# Nanobody swaps against a phage head-to-tail stopper

The target was the head-to-tail stopper from an unclassified Caudoviricetes phage.

Target sequence: MKVSDVPVPAHRLMLGDVGRTVISETYRDKNKTTKPTTWRKRDGTVGRKRLYTIDSIYVHSNGNILINSGIYLRRDTDVFFVLEMDDGDDADY

Starting nanobody, numbered sequentially along the chain: EVQLVESGGGLVQTGDSLRLSCAASGSTSNINDMAWFRQAPGKQRELVARVIGRTLKKYADFAKVRFTISRDTAKQTVYLQMSSLRPEDTAVYYCAVKSDGTPYWGQGTQVTVSS

Predicted structure:
């Protein structure tokens, strides 16, 4: 997966981002709707993240984010947008 | 558990179009990743097209111009629009999805393109 270099904090997600595929850490995935993935951050560390597509966004009054009625993000969680699939990403079918 | 049913295959002539459909049923709430594969006799199964979400798509080189993958999330259905069909497109076409990281496969639909 090729992802955006600059993440967006979860509380700055926009309605226009619905339908986009993203990678982020998740606080909770109630319905187990996220796909685990590993990727290298810009600073060289390895993140353990979940891949999912945004279908709905609910913003709690404290700024925490509920995505797809079951994916919980903290307000300042970094969200990376997936730009394209790499060759070989389908090898695990 | 996820069940997949492909439809839309058949016998067509060179230059024809076909639209394959794959309906997912069962525990479909976790499906975000859908694909079409094909397997010709004596060959390895190969990716045709894959969609994650609504818009993140990948095509095999042979499919980039002539085939289009799409999905209807409300119906949990994935489509493959095939145009300008050639005899070398003759294969069994398989629908596949991932639910919570686990792949599920349809039984396949035969596409036969005569010269």
């Amino acid at each position: 997966m090729k992802v955006s270099d600059v993440p967006v904090p979860a509380h700055r997600l926009m309605l226009g981002d619905v339908g986009r595929t993203v990678i982020s850490e998740t606080y909770r995935d109630k319905n187990k709707t996220t796909k685990p993935t590993t990727w290298r951050k810009r600073d060289g560390t390895v993140g353990r993240k979940r891949l999912y597509t945004i279908d709905s966004i609910y913003v709690h009054s404290n700024g925490n984010i509920l995505i797809n009625s079951g994916i919980y993000l903290r307000r300042d969680t970094d969200v990376f947008f997936v730009l394209e699939m790499d060759d070989g990403d389908d090898a695990d079918y | 558990e996820v069940q997949l049913v492909e439809s839309g295959g058949g016998l067509v002539q060179t230059g024809d179009s076909l639209r394959l459909s794959c309906a997912a049923s069962g525990s479909t709430s976790n499906i975000n990743d859908m694909a079409w594969f094909r397997q010709a006799p004596g060959k390895q199964r190969e990716l045709v097209a894959r969609v994650i979400g609504r818009t993140l798509k990948k095509y095999a080189d042979f499919a980039k111009v002539r085939f289009t993958i799409s999905r209807d999330t409300a119906k949990q259905t994935v489509y493959l629009q095939m145009s300008s069909l050639r005899p070398e497109d003759t294969a069994v076409y398989y629908c596949a999805v991932k639910s919570d990281g686990t792949p599920y496969w349809g039984q396949g639909t035969q596409v036969t393109v005569s010269s």

All structures and effects on binding described here came from computation, and none was measured.

## R50G and A96F

The binder's R50, in CDR2, hydrogen-bonded to the backbone of target D89 and lay against D90 and Y93. Its A96, in CDR3, also touched Y93. The candidate came out behind the starting design in the prediction. No reliable pose emerged, but losing arginine beside acidic residues or crowding Y93 with a ring could have been responsible.

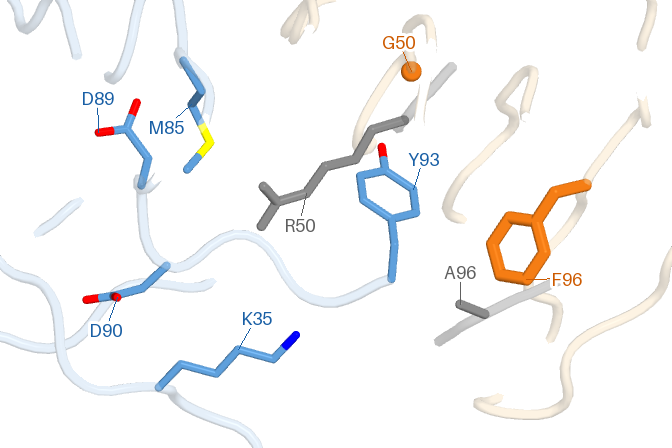
R50G and A96F near target D89, D90 and Y93, with old side chains gray, new ones orange and target residues blue. Each close-up shows one of several predicted models, with close polar atoms joined by dashes; the text follows the consensus of the predictions, so the two can differ.

## A35H and L56D

In CDR1, A35 touched target Y93, while L56 in CDR2 rested on target T21, V82, E84 and M85. This candidate was a poorer predicted binder, with an uncertain pose, so the starting design remained the parent. Histidine may have been too large, and aspartate probably suited neither the greasy side chains nor the negative charge of E84.

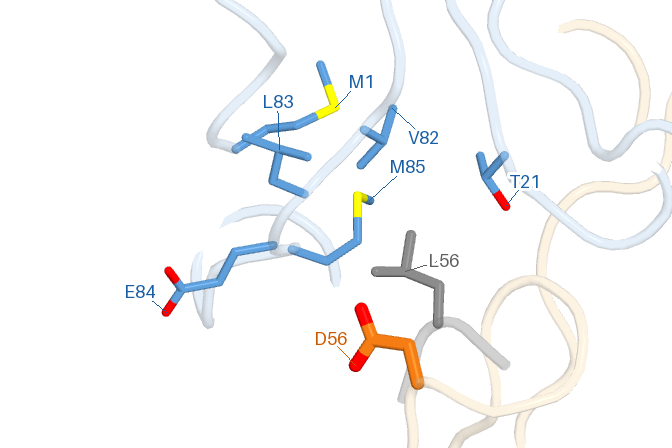
L56D among target T21, V82, E84 and M85.

## N32H and I52M

The binder's N32, in CDR1, hydrogen-bonded to target T53, and its I52, in CDR2, touched only M85. With both swaps, the candidate was predicted to bind more tightly and became the parent.

The pose shifted. H32 settled against target L51 and Y52, while M52 reached M1, T21, V82 and M85, as a long, flexible nonpolar chain can. Binder S29 and I31 gained backbone hydrogen bonds with target N68 and T53, respectively. The broader contact probably helped, though neither swap was tested alone.

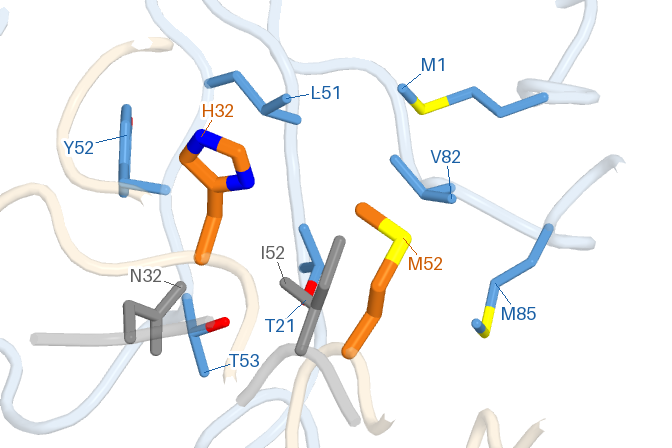
I52M and N32H with target M1, T21, L51, Y52, V82 and M85.

## R50P and P103A

The parent's R50 now touched target M85 and formed salt bridges with D89 and D90. P103, in CDR3, lay against target Y93. The candidate fell far behind in the prediction and could not be placed reliably. Proline removes both the charge and a backbone hydrogen-bond donor, which may have disturbed CDR2, and alanine offers Y93 less surface.

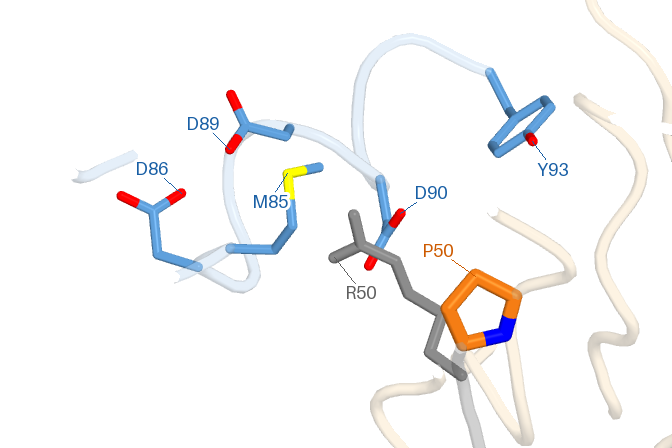
R50P near target M85, D89 and D90.

## S29Y and G101D

S29, in CDR1, touched target I71 and bonded through its backbone to N68. G101, in CDR3, had no consistent partner. This candidate came out ahead in the prediction, and both swaps were carried forward.

Y29 kept the backbone bond and covered target G70 as well as I71, while D101 grazed target R42. Glycine leaves room for a ring to lie close, and aspartate complements arginine, so either swap could have contributed.

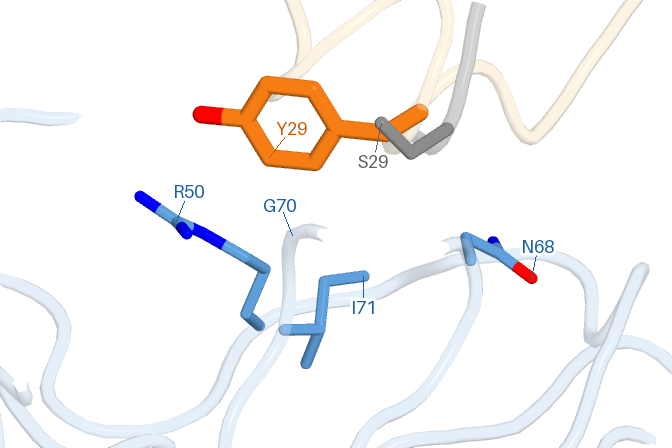
S29Y beside target N68, G70 and I71.

## D33E

The binder's D33, in CDR1, lay against target Y93 and hydrogen-bonded to it. Lengthening it by one carbon gave a better predicted binder, which became the parent.

E33 kept both interactions. Binder M52 and K58 picked up contacts with target M1 and M85, respectively, while binder R50 and K58 lost salt bridges to D90. The extra reach may have let the surfaces settle together more comfortably.

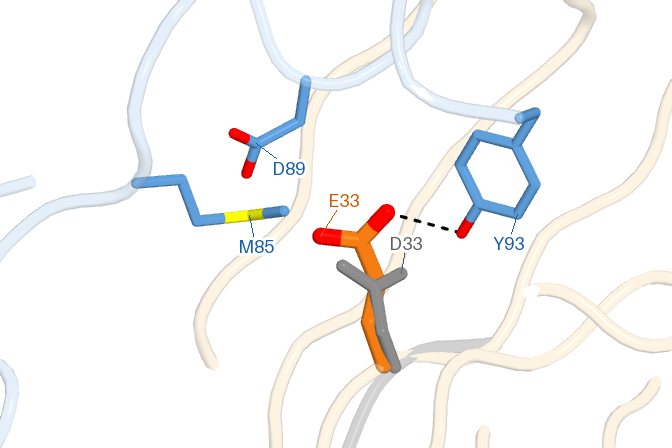
D33E near target M85, D89 and Y93.

## Y29I and I31T

The parent's Y29 covered target G70 and I71 and bonded to N68, while its I31 shared a backbone-to-backbone hydrogen bond with target T53. The candidate was predicted to bind more weakly and was set aside.

In a shifted pose, I29 had no lasting contact, T31 touched target D55 instead, and binder H32 left target L51 and Y52. Losing much of CDR1's hold probably outweighed the new contacts elsewhere.

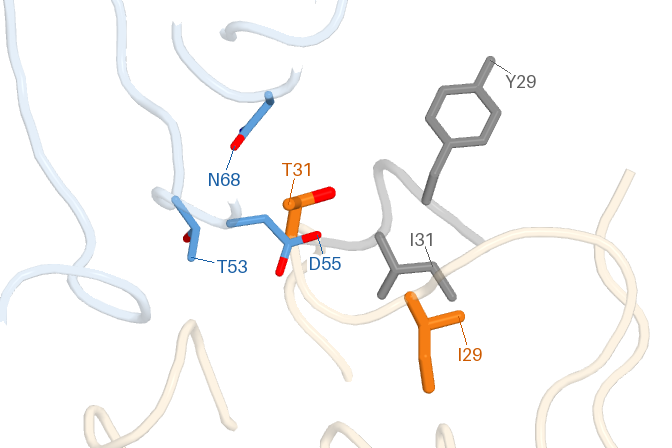
Y29I and I31T near target T53, D55 and N68, with the old binder laid onto the new pose.

## E33D and M52I

These swaps restored two starting residues. Binder E33 had bonded to target Y93, and M52 had spanned M1, T21, V82 and M85. The candidate was a much poorer predicted binder than the parent.

D33 still bonded to Y93, but I52 reached only T21 and M85, and binder I31 lost its bond to target T53. Aspartate had already proved less favorable at 33, and isoleucine's shorter reach probably added to the cost.

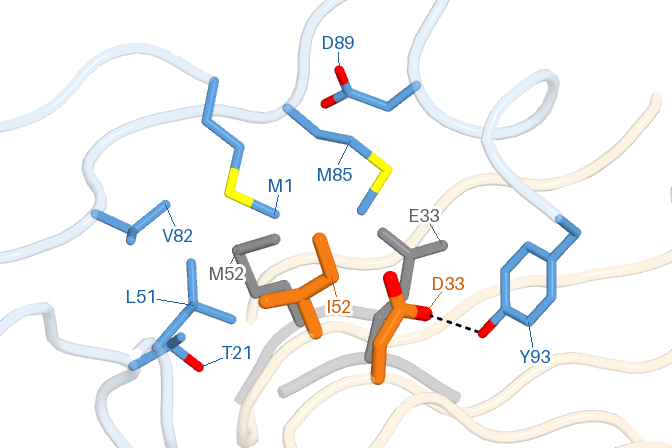
M52I and E33D with target M1, T21, V82, M85 and Y93.

## A35L

The binder's A35 offered just a methyl group to target Y93. With leucine there, the candidate was predicted to bind much more weakly.

L35 made no stable contact. Binder E33 and A96 also stopped nestling against Y93, and K98 left target D92. This single swap suggested a tight pocket, from which a larger side chain displaced the tyrosine.

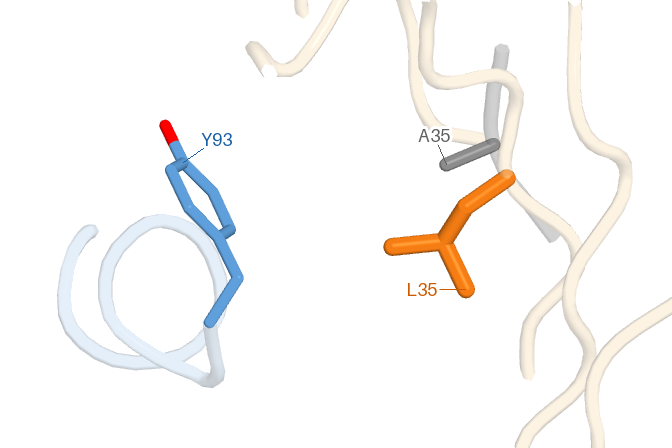
A35L and target Y93.

## H32Y and R50K

The parent's H32 rested on target L51 and Y52, while its R50 touched M85 and bonded to the backbone of D86. The candidate came out behind in the prediction, leaving the parent in place.

Both new residues kept those contacts. Y32 added a backbone hydrogen bond to target T53, and K50 a salt bridge with D90. The contacts did not explain the decline.

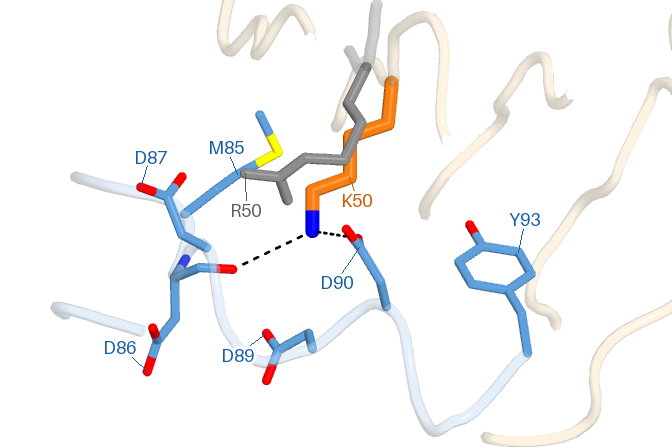
R50K near target M85, D86 and D90.

## N30W and E33F

N30, in CDR1, only brushed target R50, L51, Y52 and I71, whereas binder E33 hydrogen-bonded to target Y93. Two aromatic replacements made a far poorer predicted binder.

W30 found no regular partner, F33 merely grazed target K35 and Y93, and binder I31 lost its bond to target T53. Phenylalanine cannot replace a carboxylate's hydrogen bond, a plausible cost, although the bulky tryptophan may also have unsettled CDR1.

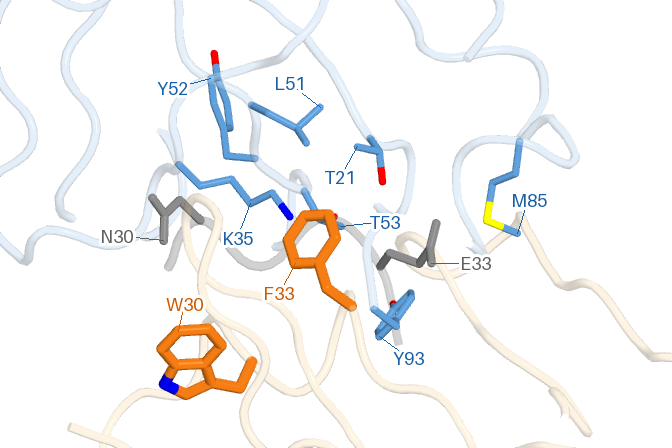
E33F and N30W with target K35, L51, Y52 and Y93.

## G53H and K98M

G53, in CDR2, hydrogen-bonded through its backbone to target T21 and T53. K98, in CDR3, lay along target D92 and Y93. The prediction put this candidate far behind the parent, without a trustworthy pose. Such a close backbone approach may have left no space for histidine, and methionine removed a positive charge beside the target's acidic end.

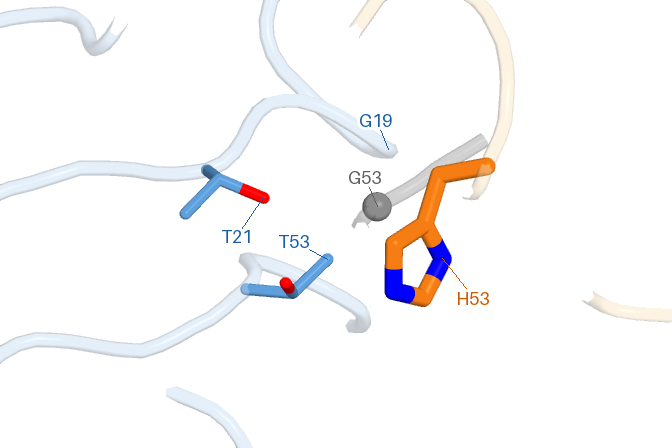
G53H near target G19, T21 and T53.

## Y29F and K57Q

Binder Y29 covered target G70 and I71 and bonded to N68, while K57, in CDR2, lightly touched target M85. The candidate was predicted to bind more weakly.

F29 preserved the tyrosine's contacts, and Q57 still skimmed M85. The contacts offered no clear explanation, though the missing hydroxyl or the lost positive charge could have mattered.

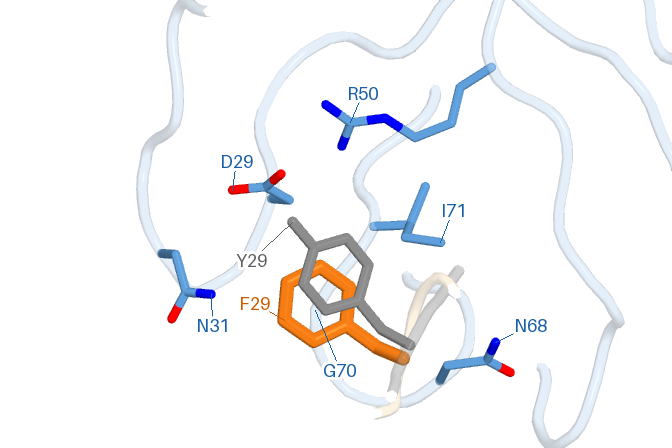
Y29F beside target N68, G70 and I71.

## A96P and D100E

The binder's A96 touched target Y93. Its D100, also in CDR3, lay against target W39 and formed a salt bridge with target R50. This candidate was a poorer predicted binder and was not kept.

P96 still touched Y93, but E100 held neither partner. Glutamate's extra length may have misplaced the charge, or proline may have reshaped the loop.

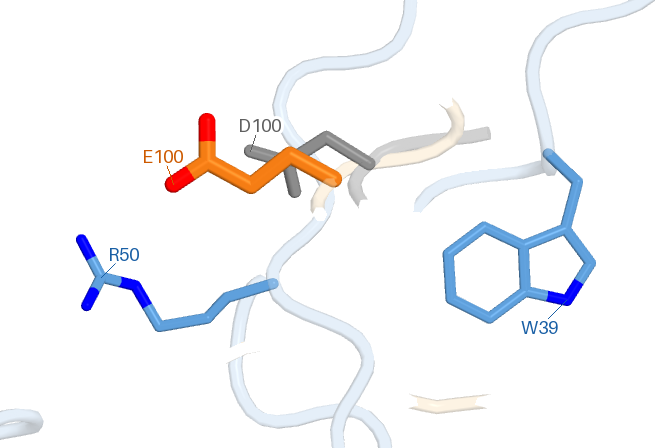
D100E near target W39 and R50.

## Y29F and G53A

The parent's Y29 met target N68, G70 and I71, and its G53 backbone bonded to target T21 and T53. The candidate came out far behind in the prediction, with no dependable pose. Because F29 had kept its contacts when paired with K57Q, G53A was the likelier cause. Even a methyl group may have been too much there.

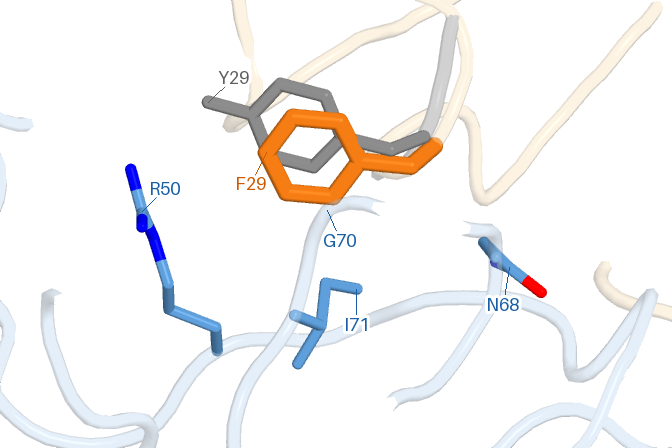
Y29F near target N68, G70 and I71, with the variant laid onto the parent's pose.

## Y29S and K58G

Alongside the swap at Y29, whose ring covered target G70 and I71, this candidate changed K58 in CDR2, which lay on target M85 and formed a salt bridge with D87. It was predicted to bind far more weakly.

S29 kept the bond to N68 and the contact with I71 but lost G70. G58 scarcely reached M85 and had no salt bridge. Both losses plausibly contributed.

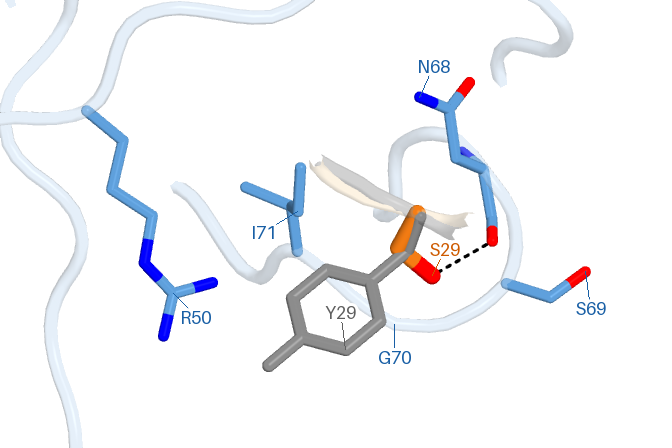
Y29S beside target N68, G70 and I71.

## K58G and D101G

Binder K58 engaged target M85 and D87, and in this parent D101 rested against target R42. Replacing both with glycine gave a much poorer predicted binder.

G58 again only brushed M85, and G101 had no persistent contact. Two large declines sharing K58G suggested that lysine's nonpolar stem and charged tip mattered, though that swap was never tested alone.

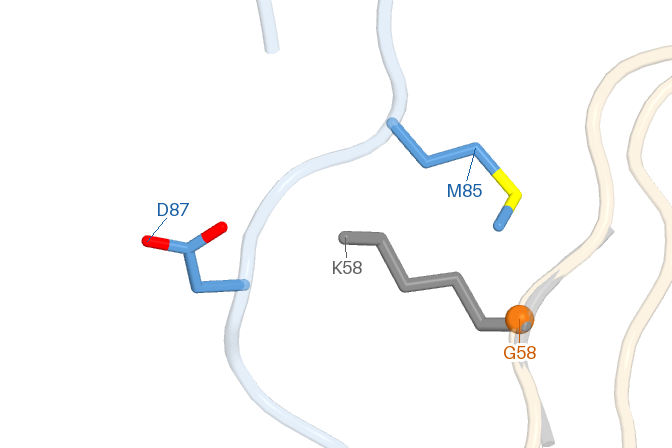
K58G near target M85 and D87.

## The resulting design

The best design was the D33E candidate, carrying S29Y, N32H, D33E, I52M and G101D. It came out far ahead of the start in the prediction, with a confidently modelled interface.

Final sequence: EVQLVESGGGLVQTGDSLRLSCAASGSTYNIHEMAWFRQAPGKQRELVARVMGRTLKKYADFAKVRFTISRDTAKQTVYLQMSSLRPEDTAVYYCAVKSDDTPYWGQGTQVTVSS

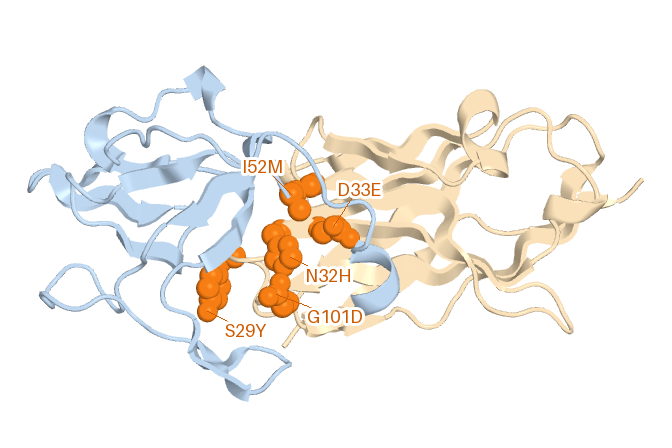
The final complex, with the target pale blue, the binder pale orange and side chains that differ from the start shown as orange spheres.

## What this target wants from a binder

The predictions favor a snug pocket for target Y93, lined by binder A35, F37, A96, K98, P103 and W105, with glutamate at 33 supplying a hydrogen bond. Single swaps supported E33 over aspartate and A35 over leucine. The other preferences rest on paired swaps and are less certain.

Around target V82 and M85, the predictions favor flexible or nonpolar side chains, namely binder M52 and L56, with R50 and K58 reaching toward target D86 and D87. Binder G53 appears to need no side chain, letting its backbone meet target T21 and T53. In CDR1, tyrosine at 29 suits target G70 and I71, histidine at 32 suits L51 and Y52, and I31 provides a backbone bond to T53. Aspartates at 100 and 101 complement target R50 and R42.

The predictions argue against added bulk at 35 or 53, acid at 56, and stripping the charged side chains from 33, 50 or 58. They also caution against choosing a swap merely because it adds a hydrogen bond or salt bridge.